# Side-chain substitutions in a minibinder against an Enterobacterales phosphoribosyltransferase

The starting design is an 88-residue minibinder that lies edge to edge with a β-strand of its target, a phosphoribosyltransferase from Enterobacterales. All structures and binding outcomes described here come from computation, and none has been measured.

Target sequence: MMDLKDHNNQNHKKAIQTFSSLIIDELEHYIIGKKENKKDFTSVPFEVCVVPSHEEGKVSSALQTIAQKICGHYENGKVSQSLQRKTTVPSAHKDNGDRSVANHMATISVVSDVKNKVILLIDDVTTTGGSMIACVNLLKSKGARTVLPLALLETANYEE

Starting binder sequence: MLKPNDAPPATIKLKVKDDDDEIDVTIKIQQFRTPDGLPVIILRVKPDDDDDDVIYTFIYQSDKPLSDEQLAALIRLAARVLLKILKN

Co-folded model of the target and the binder:
């Protein structure tokens, strides 16, 4: 079993390599634009952004490494640190869908210029996707042209 | 499985509802194994409206196959996230 969150070097490195390869292969087939203006996603400049952790100032080192591997493979890709968690999400927050998104939007900031950027947004989603939704909304509100969400999930994070 | 396309992807059409909002989506599901033998599921959720240029890709890695109920739950989660993104 692979594990993005277990720092056992063998399992951790294997998980990063496997997900990176899967994402790179998937991106080869991505198309953006409409009708006669469709382009291969990898043929235009794009940025890879990571959804920040629920804790202030933290991002997954595994997701950052995956972002780096994607951008090492695709000449047009650049890692971006456009999103930062400024305040830990309070533990008293209710798990109401729209309220969860609102709390993520209130505690994450866009800290670089994203106007007219094409962005691949990656997250290791474990539950509702509230932080993914919030980050898409934040990036678009700051003028991002395109935000493509991509979520990863391992067996250890999924309950029957 | 050598490439994700050893078997054709399954295609599901789904109406996704959240409060007063709804969209029709097409979900393509590929199930395969990596060269190392790890089972993988890729869900590609796309709105049927041609005006939308958003696709939500979900990559799930498991050491065991999902039951039909677990797969249905994952599909609904992915589709609800897409609806929320498009709604806002």
């Amino acid at each position: 079993m692979m594990d993005l969150k277990d720092h056992n070097n063998q399992n951790h490195k294997k998980a990063i390599q496997t997900f990176s390869s899967l994402i790179i292969d998937e991106l080869e087939h991505y198309i953006i634009g409409k009708k006669e203006n469709k382009k291969d996603f990898t043929s235009v400049p794009f940025e890879v952004c990571v959804v920040p952790s629920h804790e202030e100032g933290k991002v997954s080192s595994a997701l950052q490494t995956i972002a780096q591997k994607i951008c090492g493979h695709y000449e047009n890709g650049k890692v971006s640190q456009s999103l930062q968690r400024k305040t830990t999400v309070p533990s008293a927050h209710k798990d109401n869908g729209d309220r969860s998104v609102a709390n993520h939007m209130a505690t994450i900031s866009v800290v670089s210029d994203v106007k007219n950027k094409v962005i691949l947004l990656i997250d290791d989603v474990t539950t509702t996707g509230g932080s993914m939704i919030a980050c898409v909304n934040l990036l678009k509100s700051k003028g991002a042209r395109t935000v493509l969400p991509l979520a990863l999930l391992e067996t250890a994070n999924y309950e029957e | 499985m050598l490439k994700p396309n050893d078997a054709p992807p399954a295609t599901i059409k789904l109406k996704v509802k959240d409060d007063d909002d709804e969209i029709d989506v097409t979900i393509k599901i590929q199930q395969f194994r990596t060269p190392d033998g790890l089972p993988v599921i890729i869900l590609r959720v796309k709105p049927d409206d041609d005006d939308d240029d958003v696709i939500y890709t979900f990559i799930y890695q498991s050491d065991k196959p999902l039951s039909d109920e677990q797969l249905a739950a994952l599909i609904r989660l992915a589709a609800r996230v897409l609806l929320k993104i498009l709604k806002n």

In the binder's fourth strand, Thr57, Ile59 and Gln61 form backbone hydrogen bonds along the target's Pro149–Thr155 segment. On one side of this pairing, binder Phe32, Val40, Arg44 and Ile59 meet the target helix bearing Phe19, Leu22 and Glu26. On the other, the binder's helix places Val81, Lys84 and Ile85 against target Ile133.

Every substitution is in the binder. Each variant is built on and compared with the reference, the best design up to that point, initially the starting design.

## 1. V40P, V54A, I55V and I85K

Val40 rests on target Leu22, and Ile85 on target Ile133, Val136 and Pro149. Ile55 only grazes the target, and Val54 has no persistent contact. Computed binding goes down sharply, and the complex cannot be modelled reliably. Proline may disrupt the binder's third strand, and lysine puts a charge on a nonpolar patch, but neither effect is isolated here.

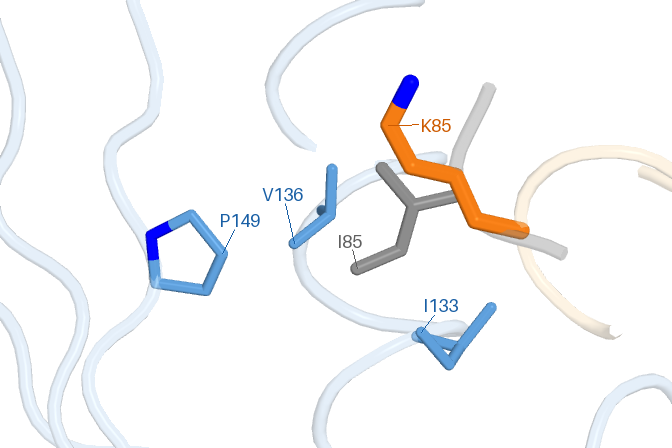
I85K beside target Ile133, Val136 and Pro149, with the old side chain in gray, the new one in orange and target residues in blue. In every panel, a dashed line is a polar contact in that particular model; the discussion ignores those that don't recur across predictions.

## 2. D52N, V54I, T57E and D63E

Thr57 touches target Glu26 and Leu150 and hydrogen-bonds to Tyr30. Asp63 bonds to target Thr155 through the backbone, Asp52 brushes target Lys34, and Val54 is free of the interface. Predicted affinity decreases greatly, with no trustworthy binding mode. Repulsion between the new Glu57 and target Glu26 is one plausible contributor.

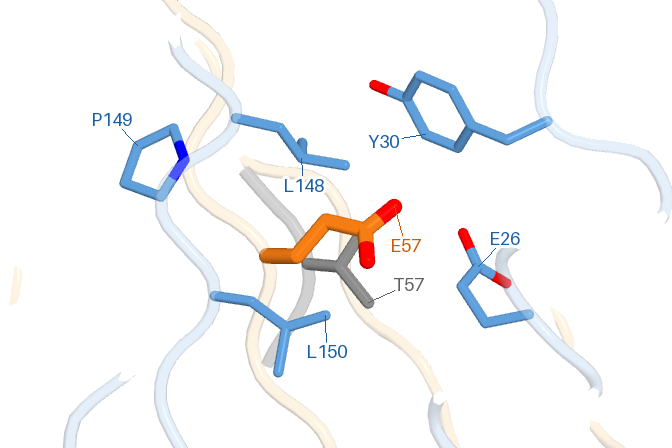
T57E with target Glu26, Tyr30 and Leu150.

## 3. F58L

Phe58, in the pairing strand, lies against target Ala151. The substitution is predicted to boost binding, and this variant becomes the reference. Leu58 keeps the Ala151 contact, while binder Tyr60 now reaches target Glu154. A smaller, more flexible side chain may let the strands settle together more comfortably.

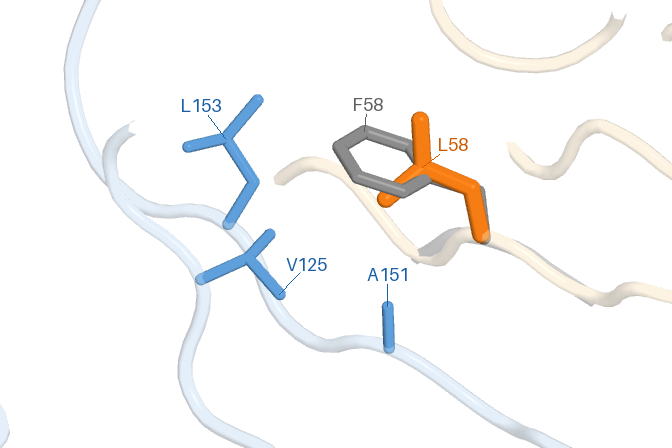
F58L with target Val125, Ala151 and Leu153.

## 4. Y56D, S62G, D63Y and V81I

Tyr56 covers target Pro149 and Ala151, Asp63 meets target Met1 and Thr155, and Ser62 skims Thr155. Val81 sits on target Ile133. Together the substitutions are predicted to be very damaging. Asp56 retains only Pro149, Gly62 makes no lasting contact, Tyr63 moves to target Asn11, and Ile81 leaves Ile133. The loss of nonpolar contact in both strand and helix probably contributes.

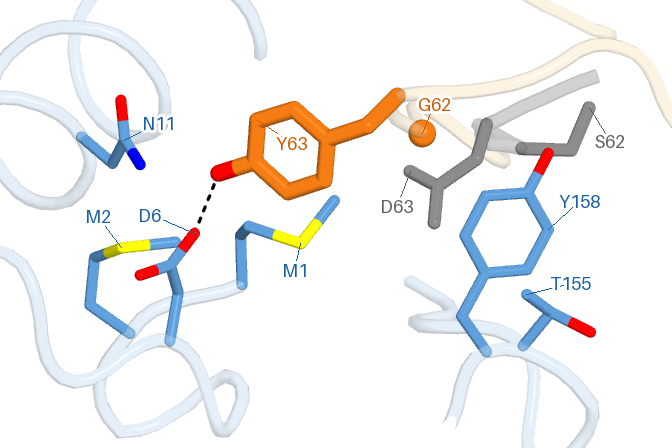
D63Y and S62G with target Met1, Met2, Asn11 and Thr155.

## 5. K84Q

Lys84 forms a salt bridge with target Asp98 and leans on target Ile133. Computed binding falls steeply. Gln84 still touches Ile133, but the bridge is gone, as is the contact of binder Tyr60 with target Glu154. A positive charge near Asp98 therefore appears valuable.

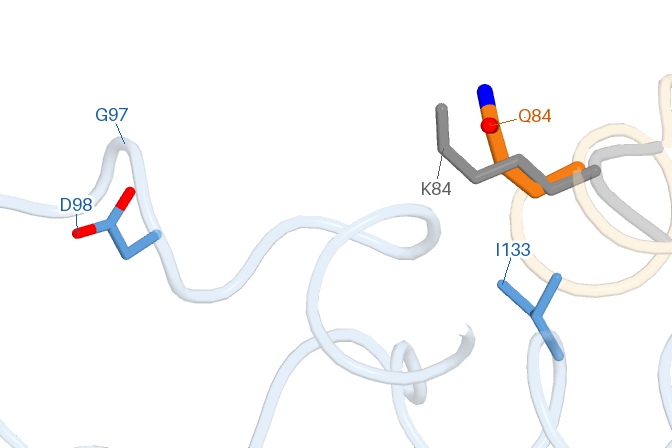
K84Q with target Gly97, Asp98 and Ile133.

## 6. Y56F, T57V, I59T and Q61V

All four positions lie in the pairing strand. Ile59 nestles among target Phe19, Leu22, Ile23, Leu150 and Leu152, and Gln61 touches target Met2 and Phe19. Tyr56 covers target Pro149 and Ala151, and Thr57 bonds to target Tyr30. The set is predicted to diminish binding severely.

Phe56 preserves the old contacts, whereas Val57 gives up the Tyr30 bond and Val61 loses the backbone bond to target Thr155. Thr59 keeps only Leu22 from its cluster. A polar hydroxyl in that hydrophobic site is a likely liability, though it is not tested alone.

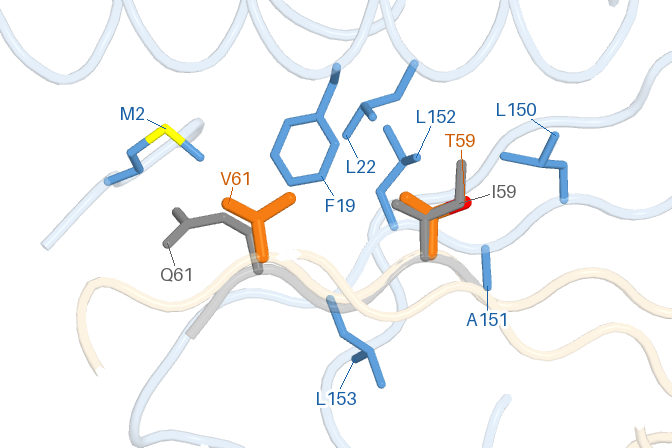
I59T and Q61V with target Met2, Phe19, Leu22, Leu150 and Leu152.

## 7. Q70A

Gln70, in the binder's helix, makes marginal contact with target Glu160. Predicted affinity decreases. Ala70 nevertheless sits against Glu160, and binder Asp51 and Asp52 gain salt bridges to target Lys34 and Lys38, respectively. These contacts do not account for the decline.

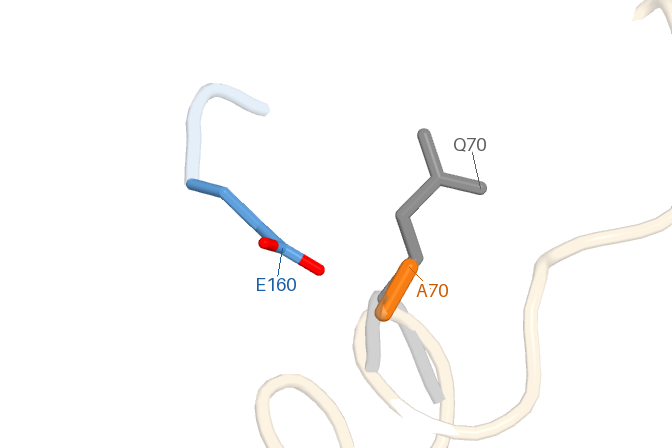
Q70A with target Glu160.

## 8. R44Q, T57R, L58M and L74F

Arg44 forms a salt bridge with target Glu26, which Thr57 also touches. Leu58 rests on target Ala151, and Leu74 lightly meets target Leu153. Computed binding goes down by a wide margin. Met58 and Phe74 both engage Leu153, but Gln44 disengages, and Arg57 lies against target Tyr30 without bridging to Glu26. Leaving that acid without a charged partner may outweigh the added contacts.

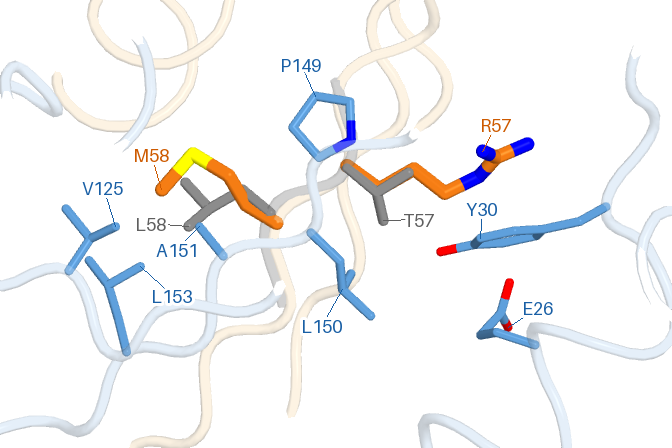
T57R and L58M with target Glu26, Tyr30, Ala151 and Leu153.

## 9. V40I

Val40, in the third strand, contacts target Leu22. Adding one carbon is predicted to diminish binding. Ile40 still meets Leu22, but binder Leu38 parts from target Met2 and binder Tyr60 from target Glu154. The extra bulk may nudge an already snug interface out of alignment.

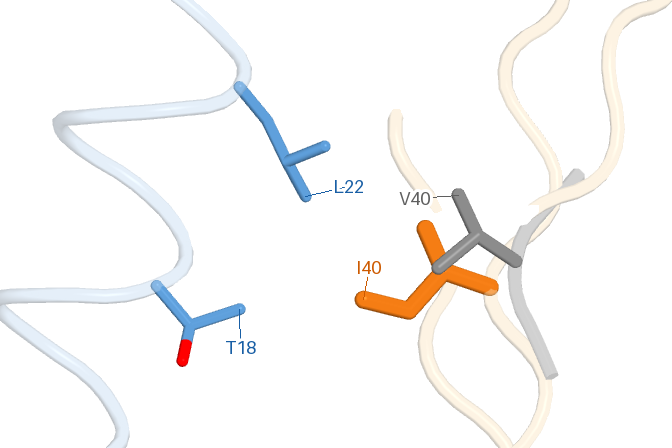
V40I with target Thr18 and Leu22.

## 10. Q70F

Here an aromatic ring replaces the glutamine that grazes target Glu160. Computed binding goes down. Phe70 finds no stable partner, and binder Tyr60 loses target Glu154. Since alanine also fares worse, this peripheral position may prefer a polar side chain.

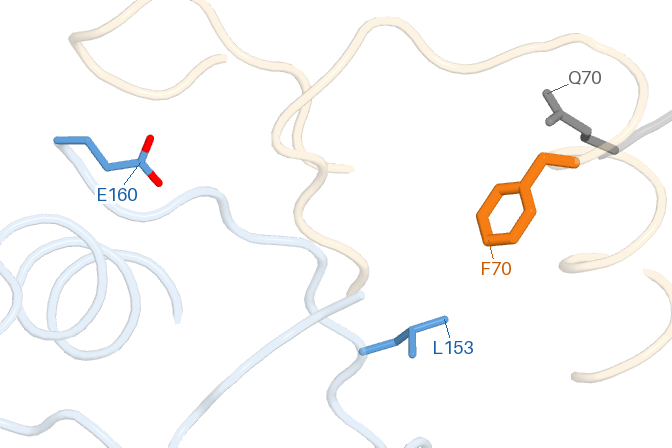
Q70F with target Leu153 and Glu160.

## 11. V81W

Val81 faces target Ile133 from the binder's helix. Tryptophan is predicted to be strongly damaging. Trp81 reaches target Val125, Thr128 and Gly129 and hydrogen-bonds to the Thr128 backbone, but it leaves Ile133. Binder Lys84 loses its bridge to target Asp98, and binder Ile85 loses target Val136. The large ring probably displaces the helix, costing more than its new contacts supply.

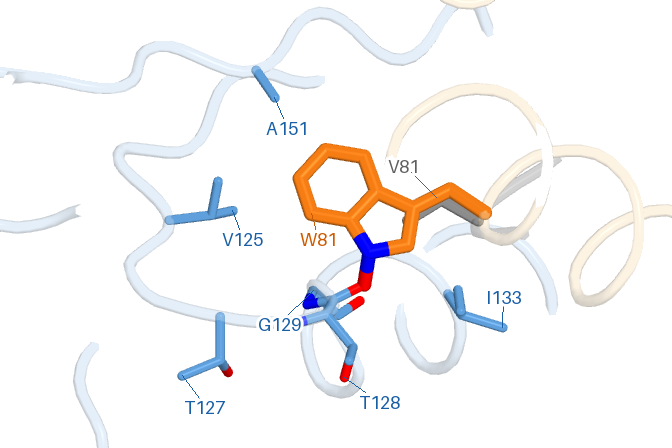
V81W with target Val125, Thr128, Gly129 and Ile133.

## 12. L58M

Leu58 contacts target Ala151. Methionine is predicted to be tolerated, with essentially no change in binding, so the reference keeps leucine. Met58 trades Ala151 for target Leu153, and binder Ser62 gains a hydrogen bond to target Thr155. Either flexible hydrophobic side chain seems to suit this site.

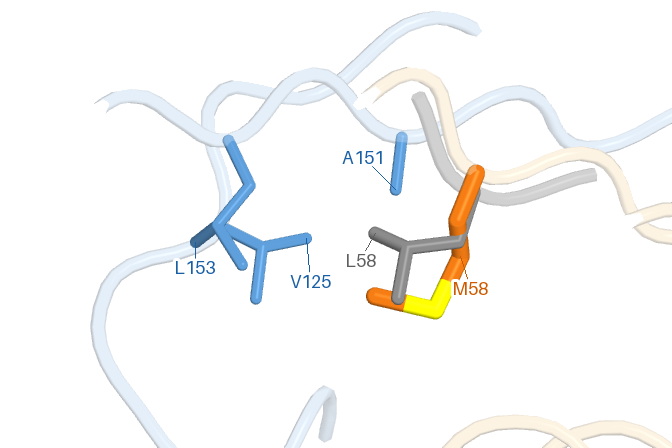
L58M with target Val125, Ala151 and Leu153.

## 13. M1L, L38I, I59V and D63P

Leu38 touches target Met2, Ile59 fills the cluster around target Phe19 and Leu22, and Asp63 meets target Met1 and Thr155. The binder's own Met1 has no regular partner. Predicted affinity decreases markedly. Ile38 loses Met2, Pro63 loses Thr155, and Val59 no longer reaches target Ile23, Leu150 or Leu152. The decline cannot be assigned to any one of these losses.

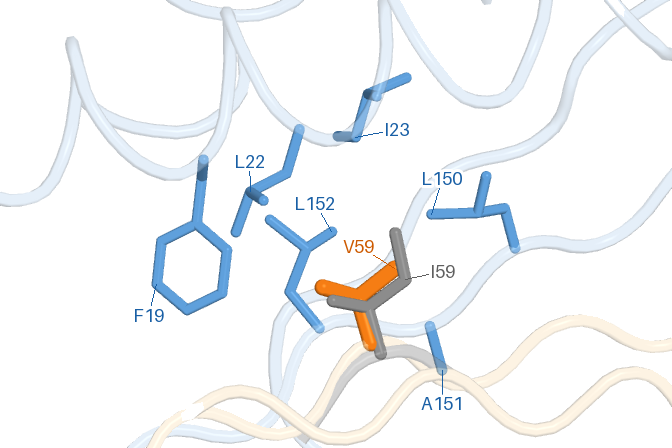
I59V with target Phe19, Leu22, Ile23, Leu150 and Leu152.

## 14. L2F, T57M, I59V and I85V

Thr57 and Ile59 hold the paired strands together, Ile85 covers target Ile133, Val136 and Pro149, and Leu2 brushes target Asp25. The combination is predicted to diminish binding greatly. The binder shifts, and positions 57 and 59 lose their backbone hydrogen bonds. Val85 keeps only Ile133. Phe2 gains target Ser21, Leu22 and Asp25, apparently too little to offset the broken pairing.

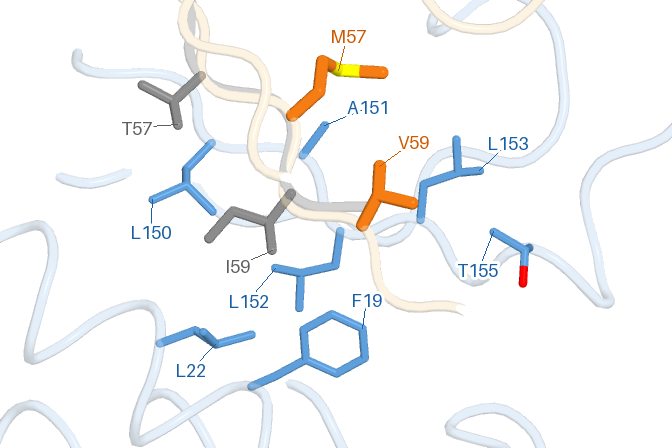
I59V and T57M with target Phe19, Leu22, Leu150, Ala151 and Leu153.

## 15. I85K

This variant changes only Ile85, which lies on target Ile133, Val136 and Pro149. Computed binding drops sharply. Lys85 retains Val136 alone. The patch offers no acidic partner for its charge, which probably explains the loss and suggests that I85K also contributes to the outcome of variant 1.

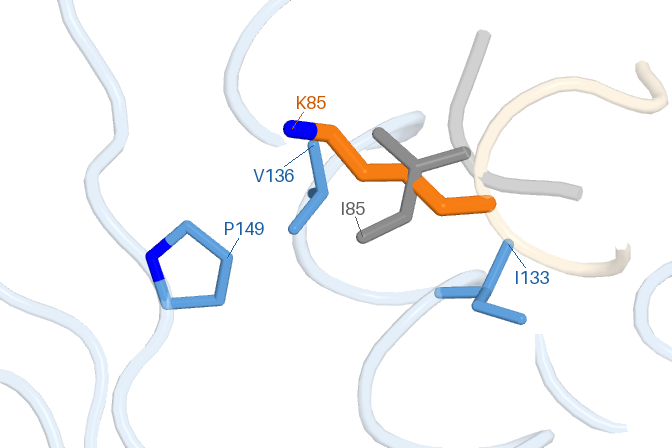
I85K with target Ile133, Val136 and Pro149.

## 16. M1L, I42R, Q61Y and I85L

Gln61 makes backbone bonds to target Leu153 and Thr155, and Ile85 occupies the patch around target Val136. Ile42 skims target Glu26, while binder Met1 is unengaged. A large decrease in affinity is predicted. Arg42 forms a salt bridge with Glu26, but the binder moves, Tyr61 lacks both backbone bonds, and Leu85 touches only target Ile133. As in variant 14, a new contact seems unable to replace lost strand pairing.

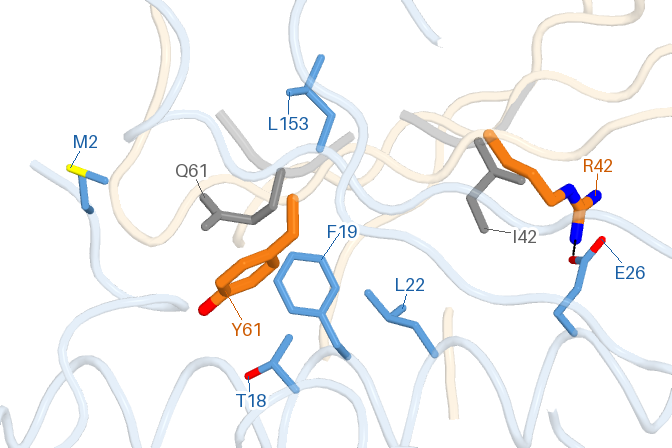
Q61Y and I42R with target Thr18, Phe19, Glu26 and Leu153.

## 17. R44K, V54I, I59V and Y60R

Arg44 bridges to target Glu26, and Val54 grazes target Val147 and Pro149. Ile59 fills its hydrophobic cluster, and Tyr60 lies along target Leu153, Glu154 and Thr155. Computed binding is about unchanged, and the reference stays.

Lys44 preserves the bridge, and Ile54 settles on Pro149. Val59 keeps target Phe19, Leu22 and its backbone bonds, while Arg60 retains only Leu153. Gains and losses may cancel, and valine at 59 is unlikely to explain variants 13 and 14 by itself.

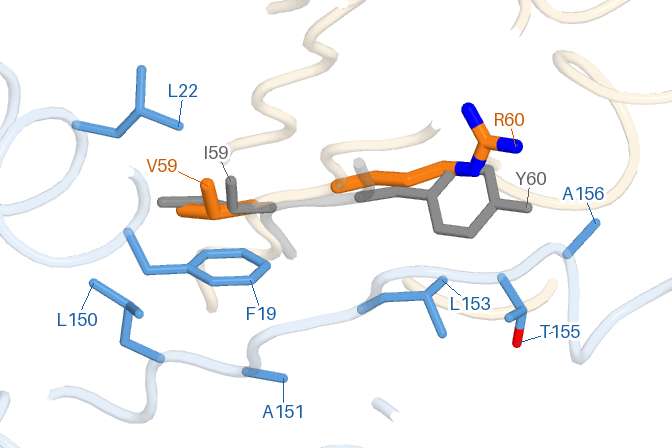
I59V and Y60R with target Phe19, Leu22, Leu153 and Thr155.

## 18. L2V, I41T, T57V and I85M

Thr57 touches target Glu26 and Leu150 and bonds to Tyr30, while Ile85 covers target Ile133, Val136 and Pro149. Leu2 lightly contacts target Asp25, and Ile41 has no consistent partner. Predicted affinity increases, and the variant becomes the reference.

Val57, similar in shape to threonine, keeps the backbone pairing and replaces the Tyr30 hydrogen bond with nonpolar contact. Met85 spans the same patch as isoleucine, and Val2 and Thr41 stay clear of the target. Positions 57 and 85 are plausible sources of the gain, but neither is isolated, and T57V also occurs in the much poorer variant 6.

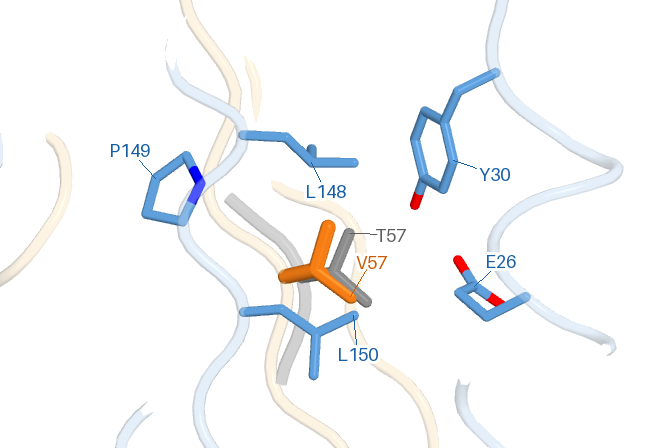
T57V with target Glu26, Tyr30, Pro149 and Leu150.

## The final design and what the target favors

The best design overall is variant 18, which carries L2V, I41T, T57V, F58L and I85M. It is predicted to bind far better than the starting design, and its interface is modelled with confidence.

Final binder sequence: MVKPNDAPPATIKLKVKDDDDEIDVTIKIQQFRTPDGLPVTILRVKPDDDDDDVIYVLIYQSDKPLSDEQLAALIRLAARVLLKMLKN

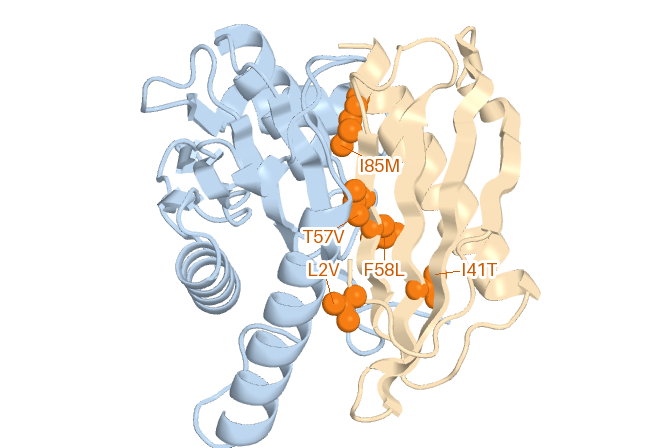
The whole final complex, with the target in pale blue, the binder in pale orange and side chains that differ from the start as orange spheres.

The predictions favor a binder strand whose positions 57, 59 and 61 pair with the backbone of target Pro149–Thr155. Position 57 suits a small β-branched residue, and 58 suits leucine or methionine. Position 59 is best supported as isoleucine, which reaches across the cluster around target Phe19 and Leu22. The final design also keeps Tyr56, Tyr60 and Gln61 along this strand.

On the flanks, the predictions favor valine at binder positions 40 and 81, methionine or isoleucine at 85, and glutamine at 70. They also favor positive charges facing target Glu26 and Asp98. Arginine or lysine at binder position 44 serves Glu26. Lysine outperforms glutamine at 84, although in the final model binder Lys87 makes the bridge to Asp98.

The changes to avoid are extra bulk at 40 or 81, a charge on the hydrophobic patch beneath 85, loss of the charge at 84, and combinations that gain local contacts at the expense of strand pairing.